# Designing an antibody Fv against a DUF1127 protein

The target, a DUF1127 domain-containing protein from Sulfitobacter sp. SK012: MAYYNETASWTHSISSRAAAFFDAISLRYRQNRAYNTTLNELAVLNSRELSDLGLHRSELRNVASEAAAKVK

The starting Fv: VH: EVKLVESEGGLVQPGSSMKFSCTASGFLISKYLMAWVRQVPGKGLEWVANILSLIGLEDYLDSLKSRFIISRDNAKNILYLQMSSLKSEDTATYYCARSPSEDGLGYWGQGTTLTVSS VL: DIVMTQSQKFMSTSVGDRVSVTCKASQNNEKYLAWYQQKPGQSPKALIYSVSNRYSGVPDRFTGSGSGTDFTLTINNVQSEDLAYFCQQKRFLRWTFGGGTKLEIK

Here is the predicted structure of the unmutated complex.
């Protein structure tokens, strides 16, 4: 079983690193989608509508960034 | 006429869960920033959570975010606060609030009291 | 995040006096500094937004001032009744209240 342990260790290391890489890409994609969706939904609002949401137009990118950051 | 009415409070034991609702009339919650704020008798105000009702984006006081969930039903015009794993320090009057806009005062409910005691 | 400090918890004053309630923020966020008034047994009422702007219907005896991290609510011609005053700051979706200052009016 010694050769089995070495082979499994190499295979698991490569497989784990590949899975982590794709998880990071998937997360980045979902975060970018959340950012753009939030920004698009808020950008069509006028200043009064934004004020009622507690926002100023200058804050929309920051809000969209916070929405993206909350994605897991 | 703008009104916010919180659901009835109560006495619960530590470790319990409770859900408050807040029924809004005279405006659509989907168009405003909505909040829960609490106040221990004789003490100051403590922000609990906010929600941008339009898009469902919420944030919480850090110490509460593992136990409290703000949510809303835009169709029913109701704001919610789900509270779990309640502790004696959660004893307070809870206010449902609409954030003020440039042209007007914010609106607050009359408050509802949660007591967490053995 | 932002911590709001109101160092004076209680202030004694008399009807007609001019008093200043102070508030210190841990970070500069002047755009979103607000002041609230609360009467005993009532919900809070917003007085001032963006440091110095009065909401509609708020008497001009309430004046907000300050910059950076140091802010003041000046109350001219203090009226009778026990009142509490809170500063508030927000940053995006997060709110922070000061601990409050209660006027004890003689």
């Amino acid at each position: 079983m010694a050769y089995y342990n070495e082979t499994a260790s190499w295979t698991h290391s490569i497989s784990s690193r590949a899975a982590a890489f794709f998880d990071a890409i998937s997360l980045r994609y979902r975060q970018n989608r959340a950012y753009n969706t939030t920004l698009n939904e808020l950008a069509v609002l006028n200043s009064r509508e934004l004020s009622d949401l507690g926002l100023h137009r200058s804050e929309l990118r920051n809000v969209a960034s916070e929405a993206a950051a909350k994605v897991k | 006429e703008v009104k916010l009415v919180e659901s009835e409070g109560g006495l619960v034991q530590p470790g319990s869960s409770m859900k408050f609702s807040c029924t809004a009339s005279g405006f659509l919650i989907s168009k405003y920033l909505m909040a829960w704020v609490r106040q221990v008798p004789g003490k100051g105000l403590e922000w609990v959570a906010n929600i941008l009702s339009l898009i469902g984006l919420e944030d919480y006081l850090d110490s509460l975010k593992s136990r409290f969930i703000i949510s809303r039903d835009n169709a029913k015009n109701i704001l919610y606060l789900q509270m779990s794993s309640l502790k004696s320090e959660d004893t307070a009057t809870y206010y449902c609030a609409r954030s003020p806009s440039e042209d007007g005062l914010g609106y607050w409910g009359q408050g509802t009291t949660l007591t967490v005691s053995s | 995040d932002i911590v709001m400090t109101q160092s004076q918890k209680f202030m004694s004053t008399s009807v007609g006096d001019r008093v200043s309630v102070t508030c210190k923020a841990s970070q500069n966020n002047e755009k979103y500094l607000a002041w609230y008034q609360q009467k005993p047994g009532q919900s809070p009422k917003a007085l001032i937004y963006s440091v110095s702007n009065r909401y509609s219907g708020v008497p001009d005896r309430f004046t907000g001032s300050g910059s950076g991290t140091d802010f003041t609510l000046t109350i001219n011609n203090v009226q009778s009744e026990d009142l509490a005053y809170f500063c508030q700051q927000k940053r995006f979706l997060r709110w922070t209240f000061g601990g409050g200052t209660k006027l004890e009016i003689k």

The site spans target residues Thr38 to Lys70: helical surfaces rich in acidic side chains, and a loop carrying Gly54, Leu55 and His56. Binder residues are marked HC (heavy chain) or LC (light chain) and numbered sequentially along each chain; unmarked residues belong to the target. Believable as they may look, all structures and binding effects here are computed, not measured.

Each design mutates the current lead, initially the starting Fv, and is compared with it.

## Design 1: HC p.Tyr32Leu, HC p.Leu54Val, LC p.Tyr32Pro, LC p.Phe92Asn

If I introduce these four mutations, does binding go down?

Prediction: Yes, it drops. In the lead, HC Tyr32 rests on Asp52, HC Leu54 on Leu53, and LC Phe92 on Asn62 and Glu66, while LC Tyr32 hydrogen-bonds to Glu59. All four side chains shrink, plausibly costing contact, but no reliable pose emerges to show which matters.

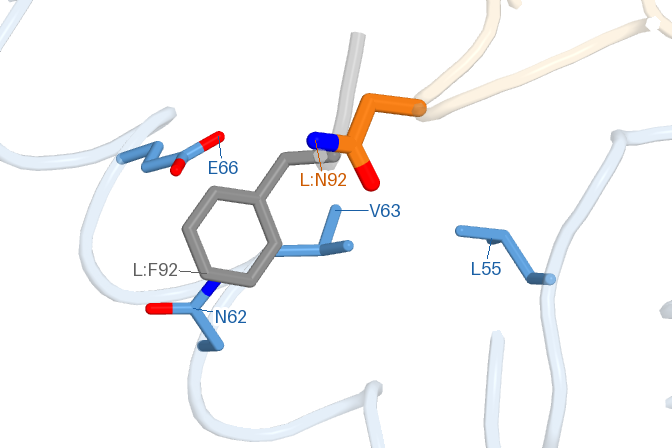
LC p.Phe92Asn (old side chain gray, new orange) beside target Leu55, Asn62, Val63 and Glu66 (blue). Each close-up shows one of several predicted models, with close polar atoms joined by dashes; some don't hold up in repeat predictions, and the text doesn't count them.

## Design 2: HC p.Ser101Leu

Would this CDR-H3 mutation be a gain or a loss for binding?

Prediction: A loss. HC Ser101 sits against Ser51 and Asp52, hydrogen-bonding to the latter. The variant cannot be placed with confidence; leucine may be too bulky for this polar spot.

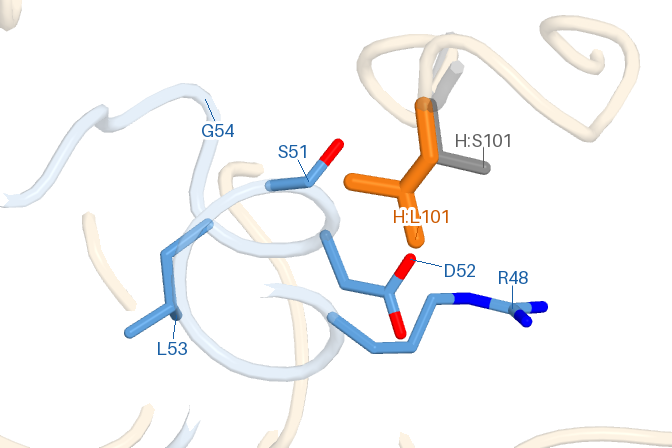
HC p.Ser101Leu laid onto the earlier pose, near Ser51, Asp52 and Leu53.

## Design 3: HC p.Tyr32Phe, HC p.Leu33Ile, LC p.Lys31Arg, LC p.Tyr32Phe

Do these conservative mutations make a better or a worse binder?

Prediction: A worse binder. HC Ile33 still meets Leu53 but loses the backbone-to-backbone hydrogen bond with Asp52, which HC Phe32 only grazes. LC Phe32 lacks the hydroxyl that bonded Glu59, and LC Arg31 bonds His56 instead of Ser58. Even similar side chains can rearrange polar contacts.

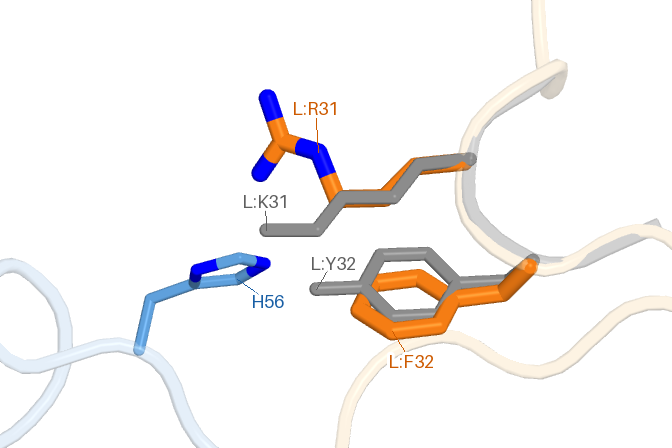
LC p.Tyr32Phe and LC p.Lys31Arg near His56, with the old binder laid onto the new pose.

## Design 4: HC p.Ser30Glu, HC p.Lys31Arg, HC p.Leu57Pro, LC p.Phe92Tyr

Where does this variant land relative to the current lead?

Prediction: Far below it, with no dependable pose. HC Ser30 and HC Lys31 only skim the target, whereas HC Leu57 lies against Ala67 and Lys70, and LC Phe92 against Asn62 and Glu66. Proline could distort CDR-H2, though any of the four may contribute.

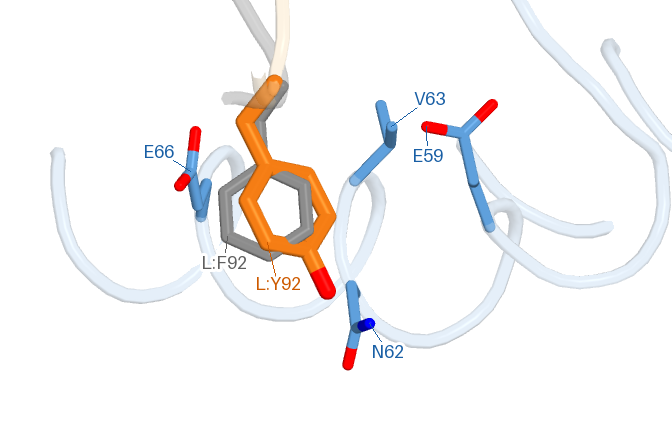
LC p.Phe92Tyr laid onto the earlier pose, near Glu59, Asn62, Val63 and Glu66.

## Design 5: HC p.Leu57Met, HC p.Asp59Tyr, LC p.Lys90Arg, LC p.Phe92Trp

After these mutations, does the Fv bind more or less avidly?

Prediction: Much less avidly, it seems. HC Asp59 lies near the like-charged Glu66 but forms a salt bridge with Lys70, which tyrosine cannot do. LC Lys90 merely brushes Gly54. Larger side chains might crowd the helix bearing Glu66, but the pose is too uncertain to tell.

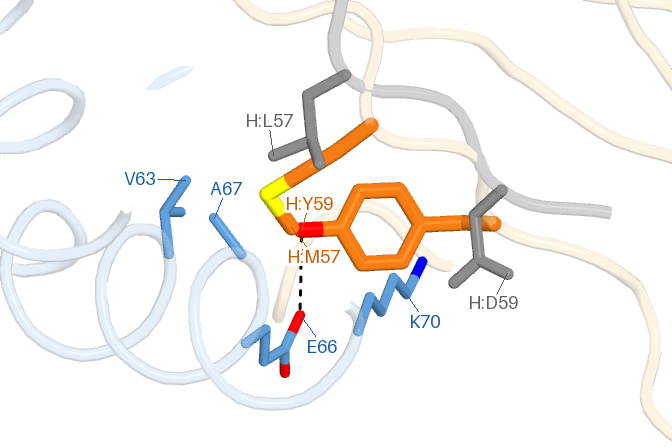
HC p.Leu57Met and HC p.Asp59Tyr near Val63, Glu66, Ala67 and Lys70.

## Design 6: HC p.Tyr32Phe, HC p.Ser101Thr, LC p.Phe92Arg, LC p.Leu93Ala

So if I introduce this set, does binding go down?

Prediction: No, it holds about steady. HC Phe32 still covers Asp52, and HC Thr101 fits against Ser51 and Asp52 without serine's hydrogen bond. Neither new LC residue holds the target, and the bonds from HC Glu102 to Ser51 and LC Tyr32 to Glu59 disappear. The contacts do not explain why these losses are tolerated.

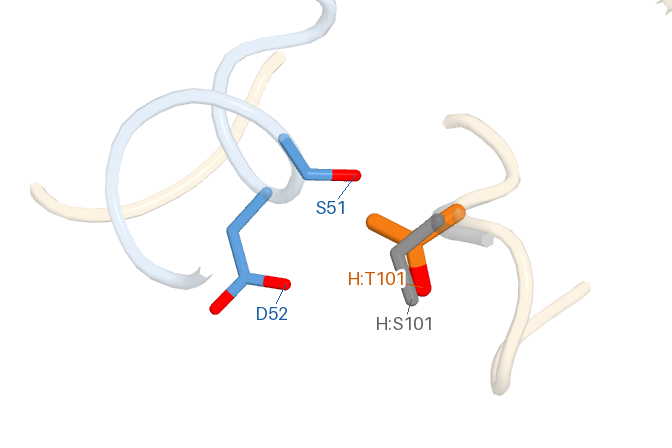
HC p.Ser101Thr beside Ser51 and Asp52.

## Design 7: HC p.Ile55Lys

Would lysine at this CDR-H2 position be a gain or a loss?

Prediction: A loss. Like isoleucine, HC Lys55 leans on Glu41, but no salt bridge appears and the Fv adopts a different pose. Neighboring opposite charges need not pair.

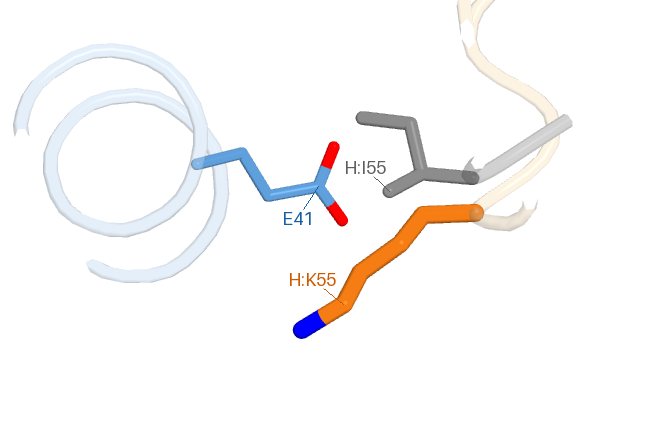
HC p.Ile55Lys beside Glu41, with the old binder laid onto the new pose.

## Design 8: HC p.Tyr32Thr, HC p.Leu33Val, HC p.Glu102Phe, LC p.Tyr32Trp

Can you judge whether these make a better or a worse binder?

Prediction: A worse binder, with no trustworthy pose. The three HC positions normally hold the stretch from Ser51 to Leu53, partly through backbone hydrogen bonds, while LC Tyr32 bonds Glu59. Beta-branched threonine and valine might reshape CDR-H1, but their effect is not isolated.

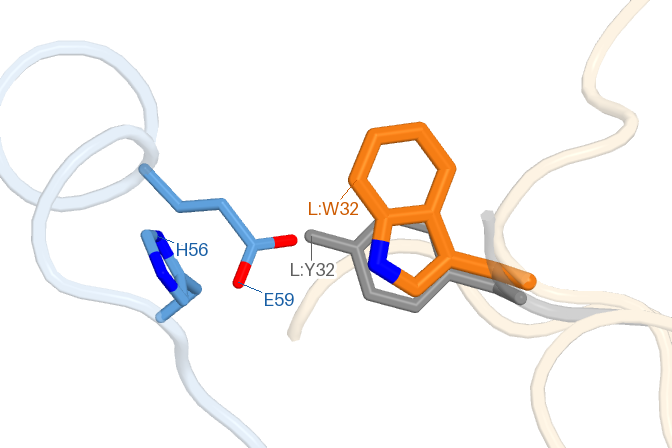
LC p.Tyr32Trp laid onto the earlier pose, near His56 and Glu59.

## Design 9: LC p.Phe92Leu

Where does this CDR-L3 variant land relative to the current lead?

Prediction: Above it. Phenylalanine lies on Asn62 and Glu66; leucine settles against Glu59 and Asn62. A smaller, flexible nonpolar side chain probably fits this helix face better. The mutation is carried forward in the new lead.

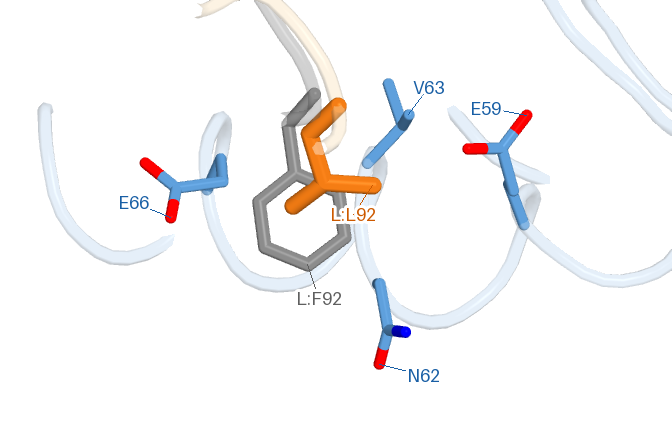
LC p.Phe92Leu among Glu59, Asn62, Val63 and Glu66.

## Design 10: HC p.Leu33Asn, HC p.Leu57Val, HC p.Glu58Arg, HC p.Asp103Asn

With these in place, does the Fv bind more or less avidly?

Prediction: Far less avidly, it seems. HC Asn33 loses the Asp52 backbone bond and hardly reaches Leu53. HC Val57 keeps Ala67 but not Lys70, which HC Arg58 only grazes. Neutral HC Asn103 gives up the salt bridge to Arg48. A bridge from HC Asp59 to Lys70 returns, apparently without compensating.

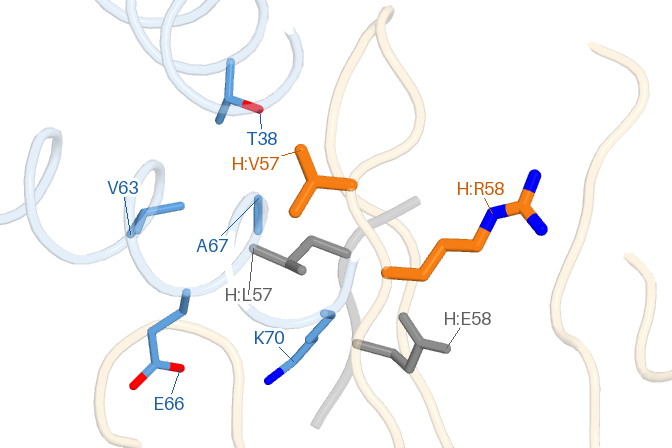
HC p.Leu57Val and HC p.Glu58Arg near Glu66, Ala67 and Lys70.

## Design 11: LC p.Leu92Tyr

If I put tyrosine here, does binding go down?

Prediction: Yes, it drops. Tyrosine keeps Glu59 and Asn62, reaches Val63 and hydrogen-bonds to Asn62, yet HC Leu54 comes off Leu53. The ring may gain local contact at the expense of the overall fit.

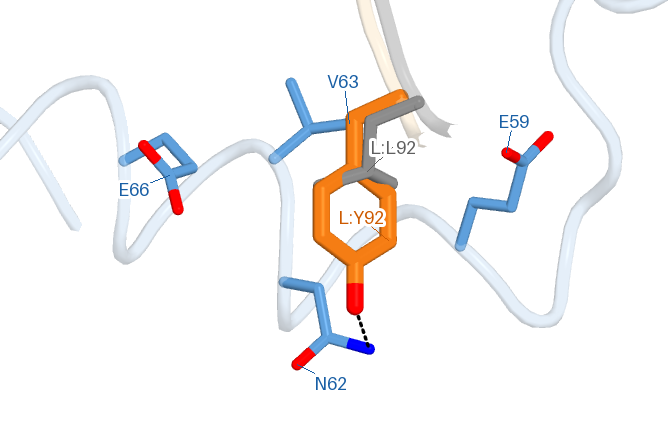
LC p.Leu92Tyr among Glu59, Asn62, Val63 and Glu66.

## Design 12: HC p.Tyr32Ser, HC p.Leu54Met, HC p.Ile55Lys, LC p.Tyr32Asn

Would this combination be a gain or a loss?

Prediction: A large loss, and the pose is unresolved. The rings against Asp52 and Glu59 give way to short polar groups, and the leucine on Leu53 is replaced. HC Lys55, previously unfavorable alone, may add to the cost.

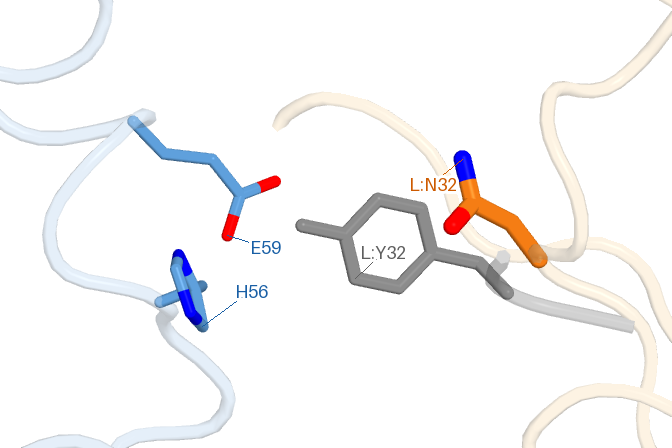
LC p.Tyr32Asn laid onto the earlier pose, near His56 and Glu59.

## Design 13: HC p.Leu33Gln

Does glutamine in CDR-H1 make a better or a worse binder?

Prediction: A worse binder. HC Gln33 stays against Leu53 and bonds to its backbone, but the Asp52 backbone bond goes and HC Leu52 leaves Leu55. HC Asp59 regains its bridge to Lys70, yet in this setting the trade seems not to pay.

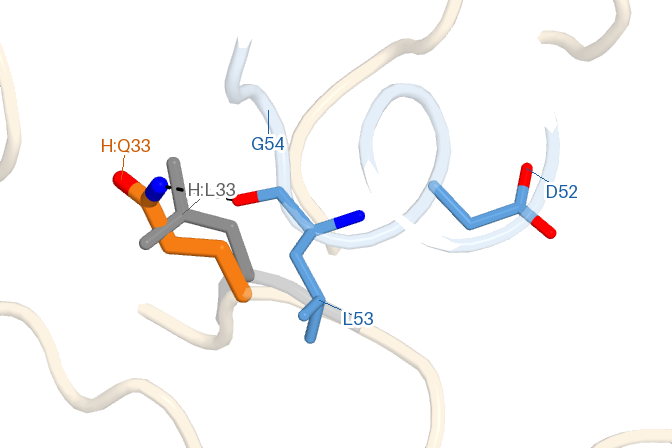
HC p.Leu33Gln beside Asp52, Leu53 and Gly54.

## Design 14: HC p.Ser53Thr, HC p.Glu102Lys, LC p.Lys31Gly, LC p.Trp95Tyr

Where does this variant fall against the current lead?

Prediction: About on par. HC Lys102 loses the backbone bond to Ser51, LC Gly31 releases His56, and the other two positions make no lasting contact before or after. Bonds from HC Leu33 and HC Ser101 to Asp52 also go, while HC Asp59 bridges to Lys70. The contacts alone do not account for the tie, and the lead stays.

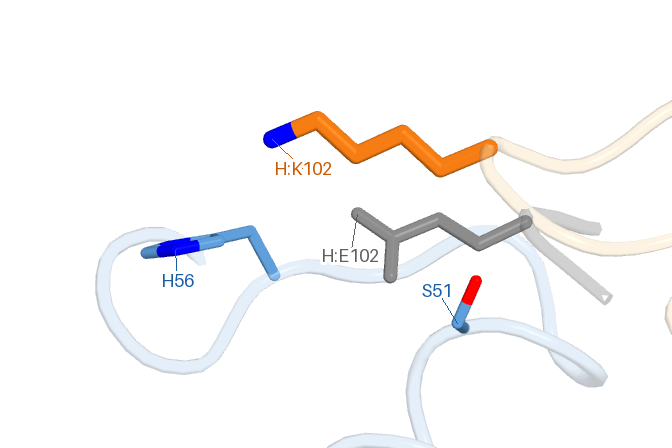
HC p.Glu102Lys near Ser51 and His56.

## Design 15: HC p.Tyr32Ser, HC p.Leu33Glu, HC p.Asp103Gly, LC p.Leu92Val

After these changes, is the target bound more or less avidly?

Prediction: Much less avidly, it seems, and no convincing pose forms. HC Glu33 could bring negative charge near Asp52 just as the neighboring ring is removed. HC Gly103 cannot pair with Arg48, and LC Val92 has less reach toward Glu59 and Asn62. Their separate costs are unknown.

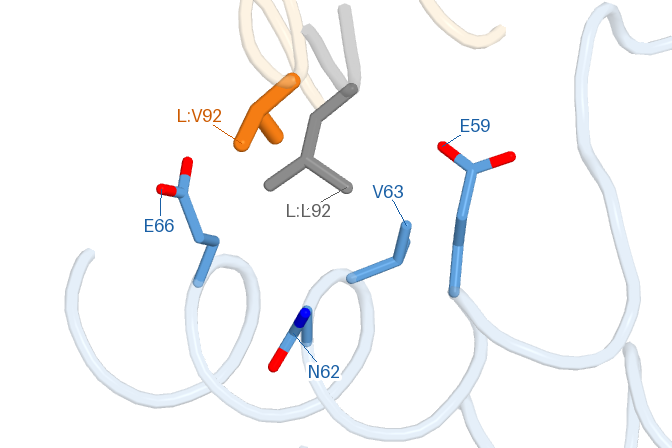
LC p.Leu92Val near Glu59, Asn62, Val63 and Glu66.

## Design 16: HC p.Lys31Arg, HC p.Tyr32His, HC p.Leu33Gln, HC p.Glu102Arg

So if I introduce these four, does binding go down?

Prediction: Yes, it drops. HC His32 and HC Gln33 bond to the backbones of Asp52 and Leu53, respectively, but the packing of HC Leu33 on Leu53 is lost, as are the Asp52 bonds of HC Leu33 and HC Ser101. HC Arg102 retains the backbone bond to Ser51, and HC Arg31 stays peripheral. Neither arginine finds a salt bridge.

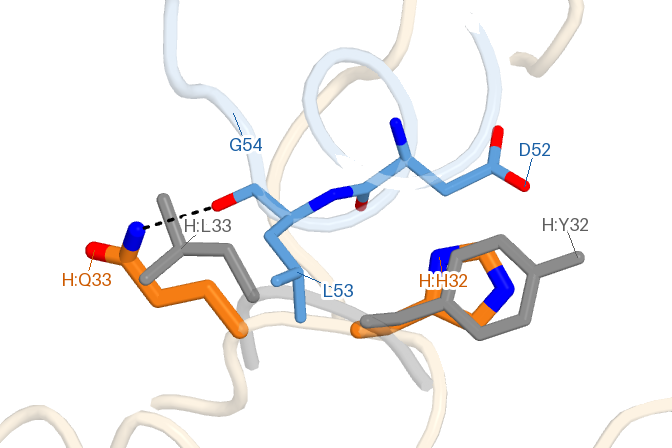
HC p.Leu33Gln and HC p.Tyr32His beside Asp52, Leu53 and Gly54.

## Design 17: LC p.Asn29Ile

Would this CDR-L1 mutation be a gain or a loss?

Prediction: A large loss. Neither side chain holds the target, yet LC Lys31 stops packing on His56 and LC Tyr32 loses its bond to Glu59, although HC Glu102 moves against Ser51. Asparagine may shape the loop that positions those LC residues.

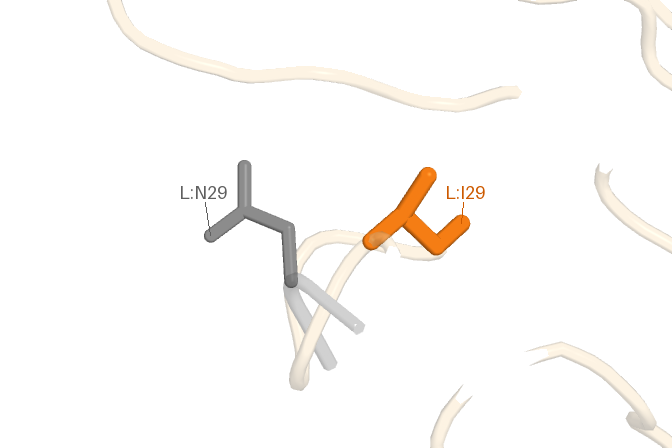
LC p.Asn29Ile, with the old binder laid onto the new pose and no target residue close enough to draw.

## Design 18: HC p.Tyr32Phe, HC p.Leu33Gln, HC p.Pro100Ala, LC p.Arg91Tyr

May I ask whether these make a better or a worse binder?

Prediction: A better binder. HC Phe32 keeps Asp52 covered, and HC Gln33 bonds to the Leu53 backbone, giving up leucine's contacts. HC Ala100 is clear of the target, and LC Tyr91 just brushes Asn62. CDR-H3 rearranges: HC Ser101 lets go, HC Ser99 bonds to the Asp52 backbone, and HC Glu102 lies against Ser51 and Leu55. Removing proline may permit this, but no mutation can be credited alone. All four are carried forward.

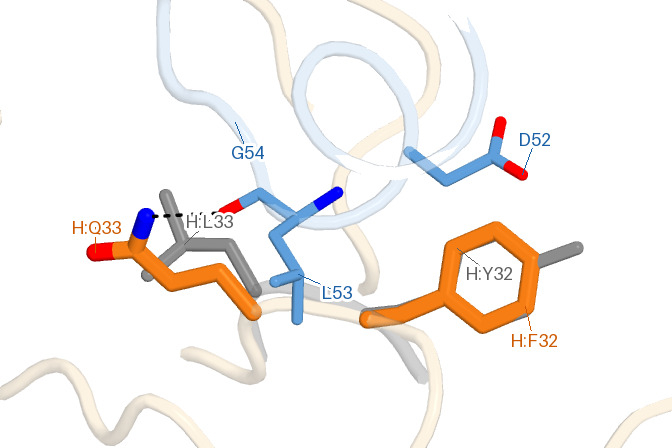
HC p.Leu33Gln and HC p.Tyr32Phe beside Asp52, Leu53 and Gly54.

## What this target wants from a binder

Design 18, which retains LC p.Phe92Leu, is the best overall: VH: EVKLVESEGGLVQPGSSMKFSCTASGFLISKFQMAWVRQVPGKGLEWVANILSLIGLEDYLDSLKSRFIISRDNAKNILYLQMSSLKSEDTATYYCARSASEDGLGYWGQGTTLTVSS VL: DIVMTQSQKFMSTSVGDRVSVTCKASQNNEKYLAWYQQKPGQSPKALIYSVSNRYSGVPDRFTGSGSGTDFTLTINNVQSEDLAYFCQQKYLLRWTFGGGTKLEIK

It is predicted to bind far better than the starting Fv, with moderate confidence in the modelled interface.

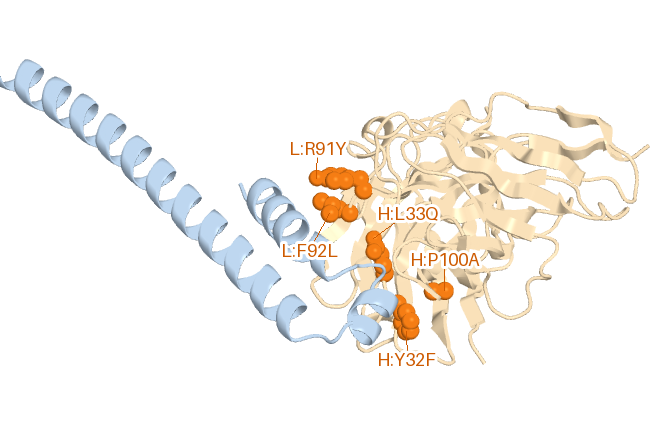
The final complex, target pale blue and binder pale orange, with side chains changed from the start as orange spheres.

The predictions favor a close hold on Ser51 through His56. HC Phe32 puts an aromatic ring on Asp52, HC Leu52 and HC Leu54 give Leu53 nonpolar partners, and HC Glu102 and LC Trp95 line the loop. HC Ser99, HC Gln33 and LC Lys90 hydrogen-bond to the target's backbone, although the glutamine appears in an improved design only alongside its three companion mutations.

On the flanking helices, they favor aliphatic side chains: HC Ile55 on Glu41, HC Leu57 on Ala67 and Lys70, and LC Leu92 along Glu59, Asn62 and Glu66. Glu59 also takes the ring of LC Tyr32 and a salt bridge from LC Lys90.

They argue against leucine at HC 101, lysine at HC 55, phenylalanine or tyrosine in place of LC Leu92, and isoleucine in place of LC Asn29, a residue that seems to matter without holding the target itself.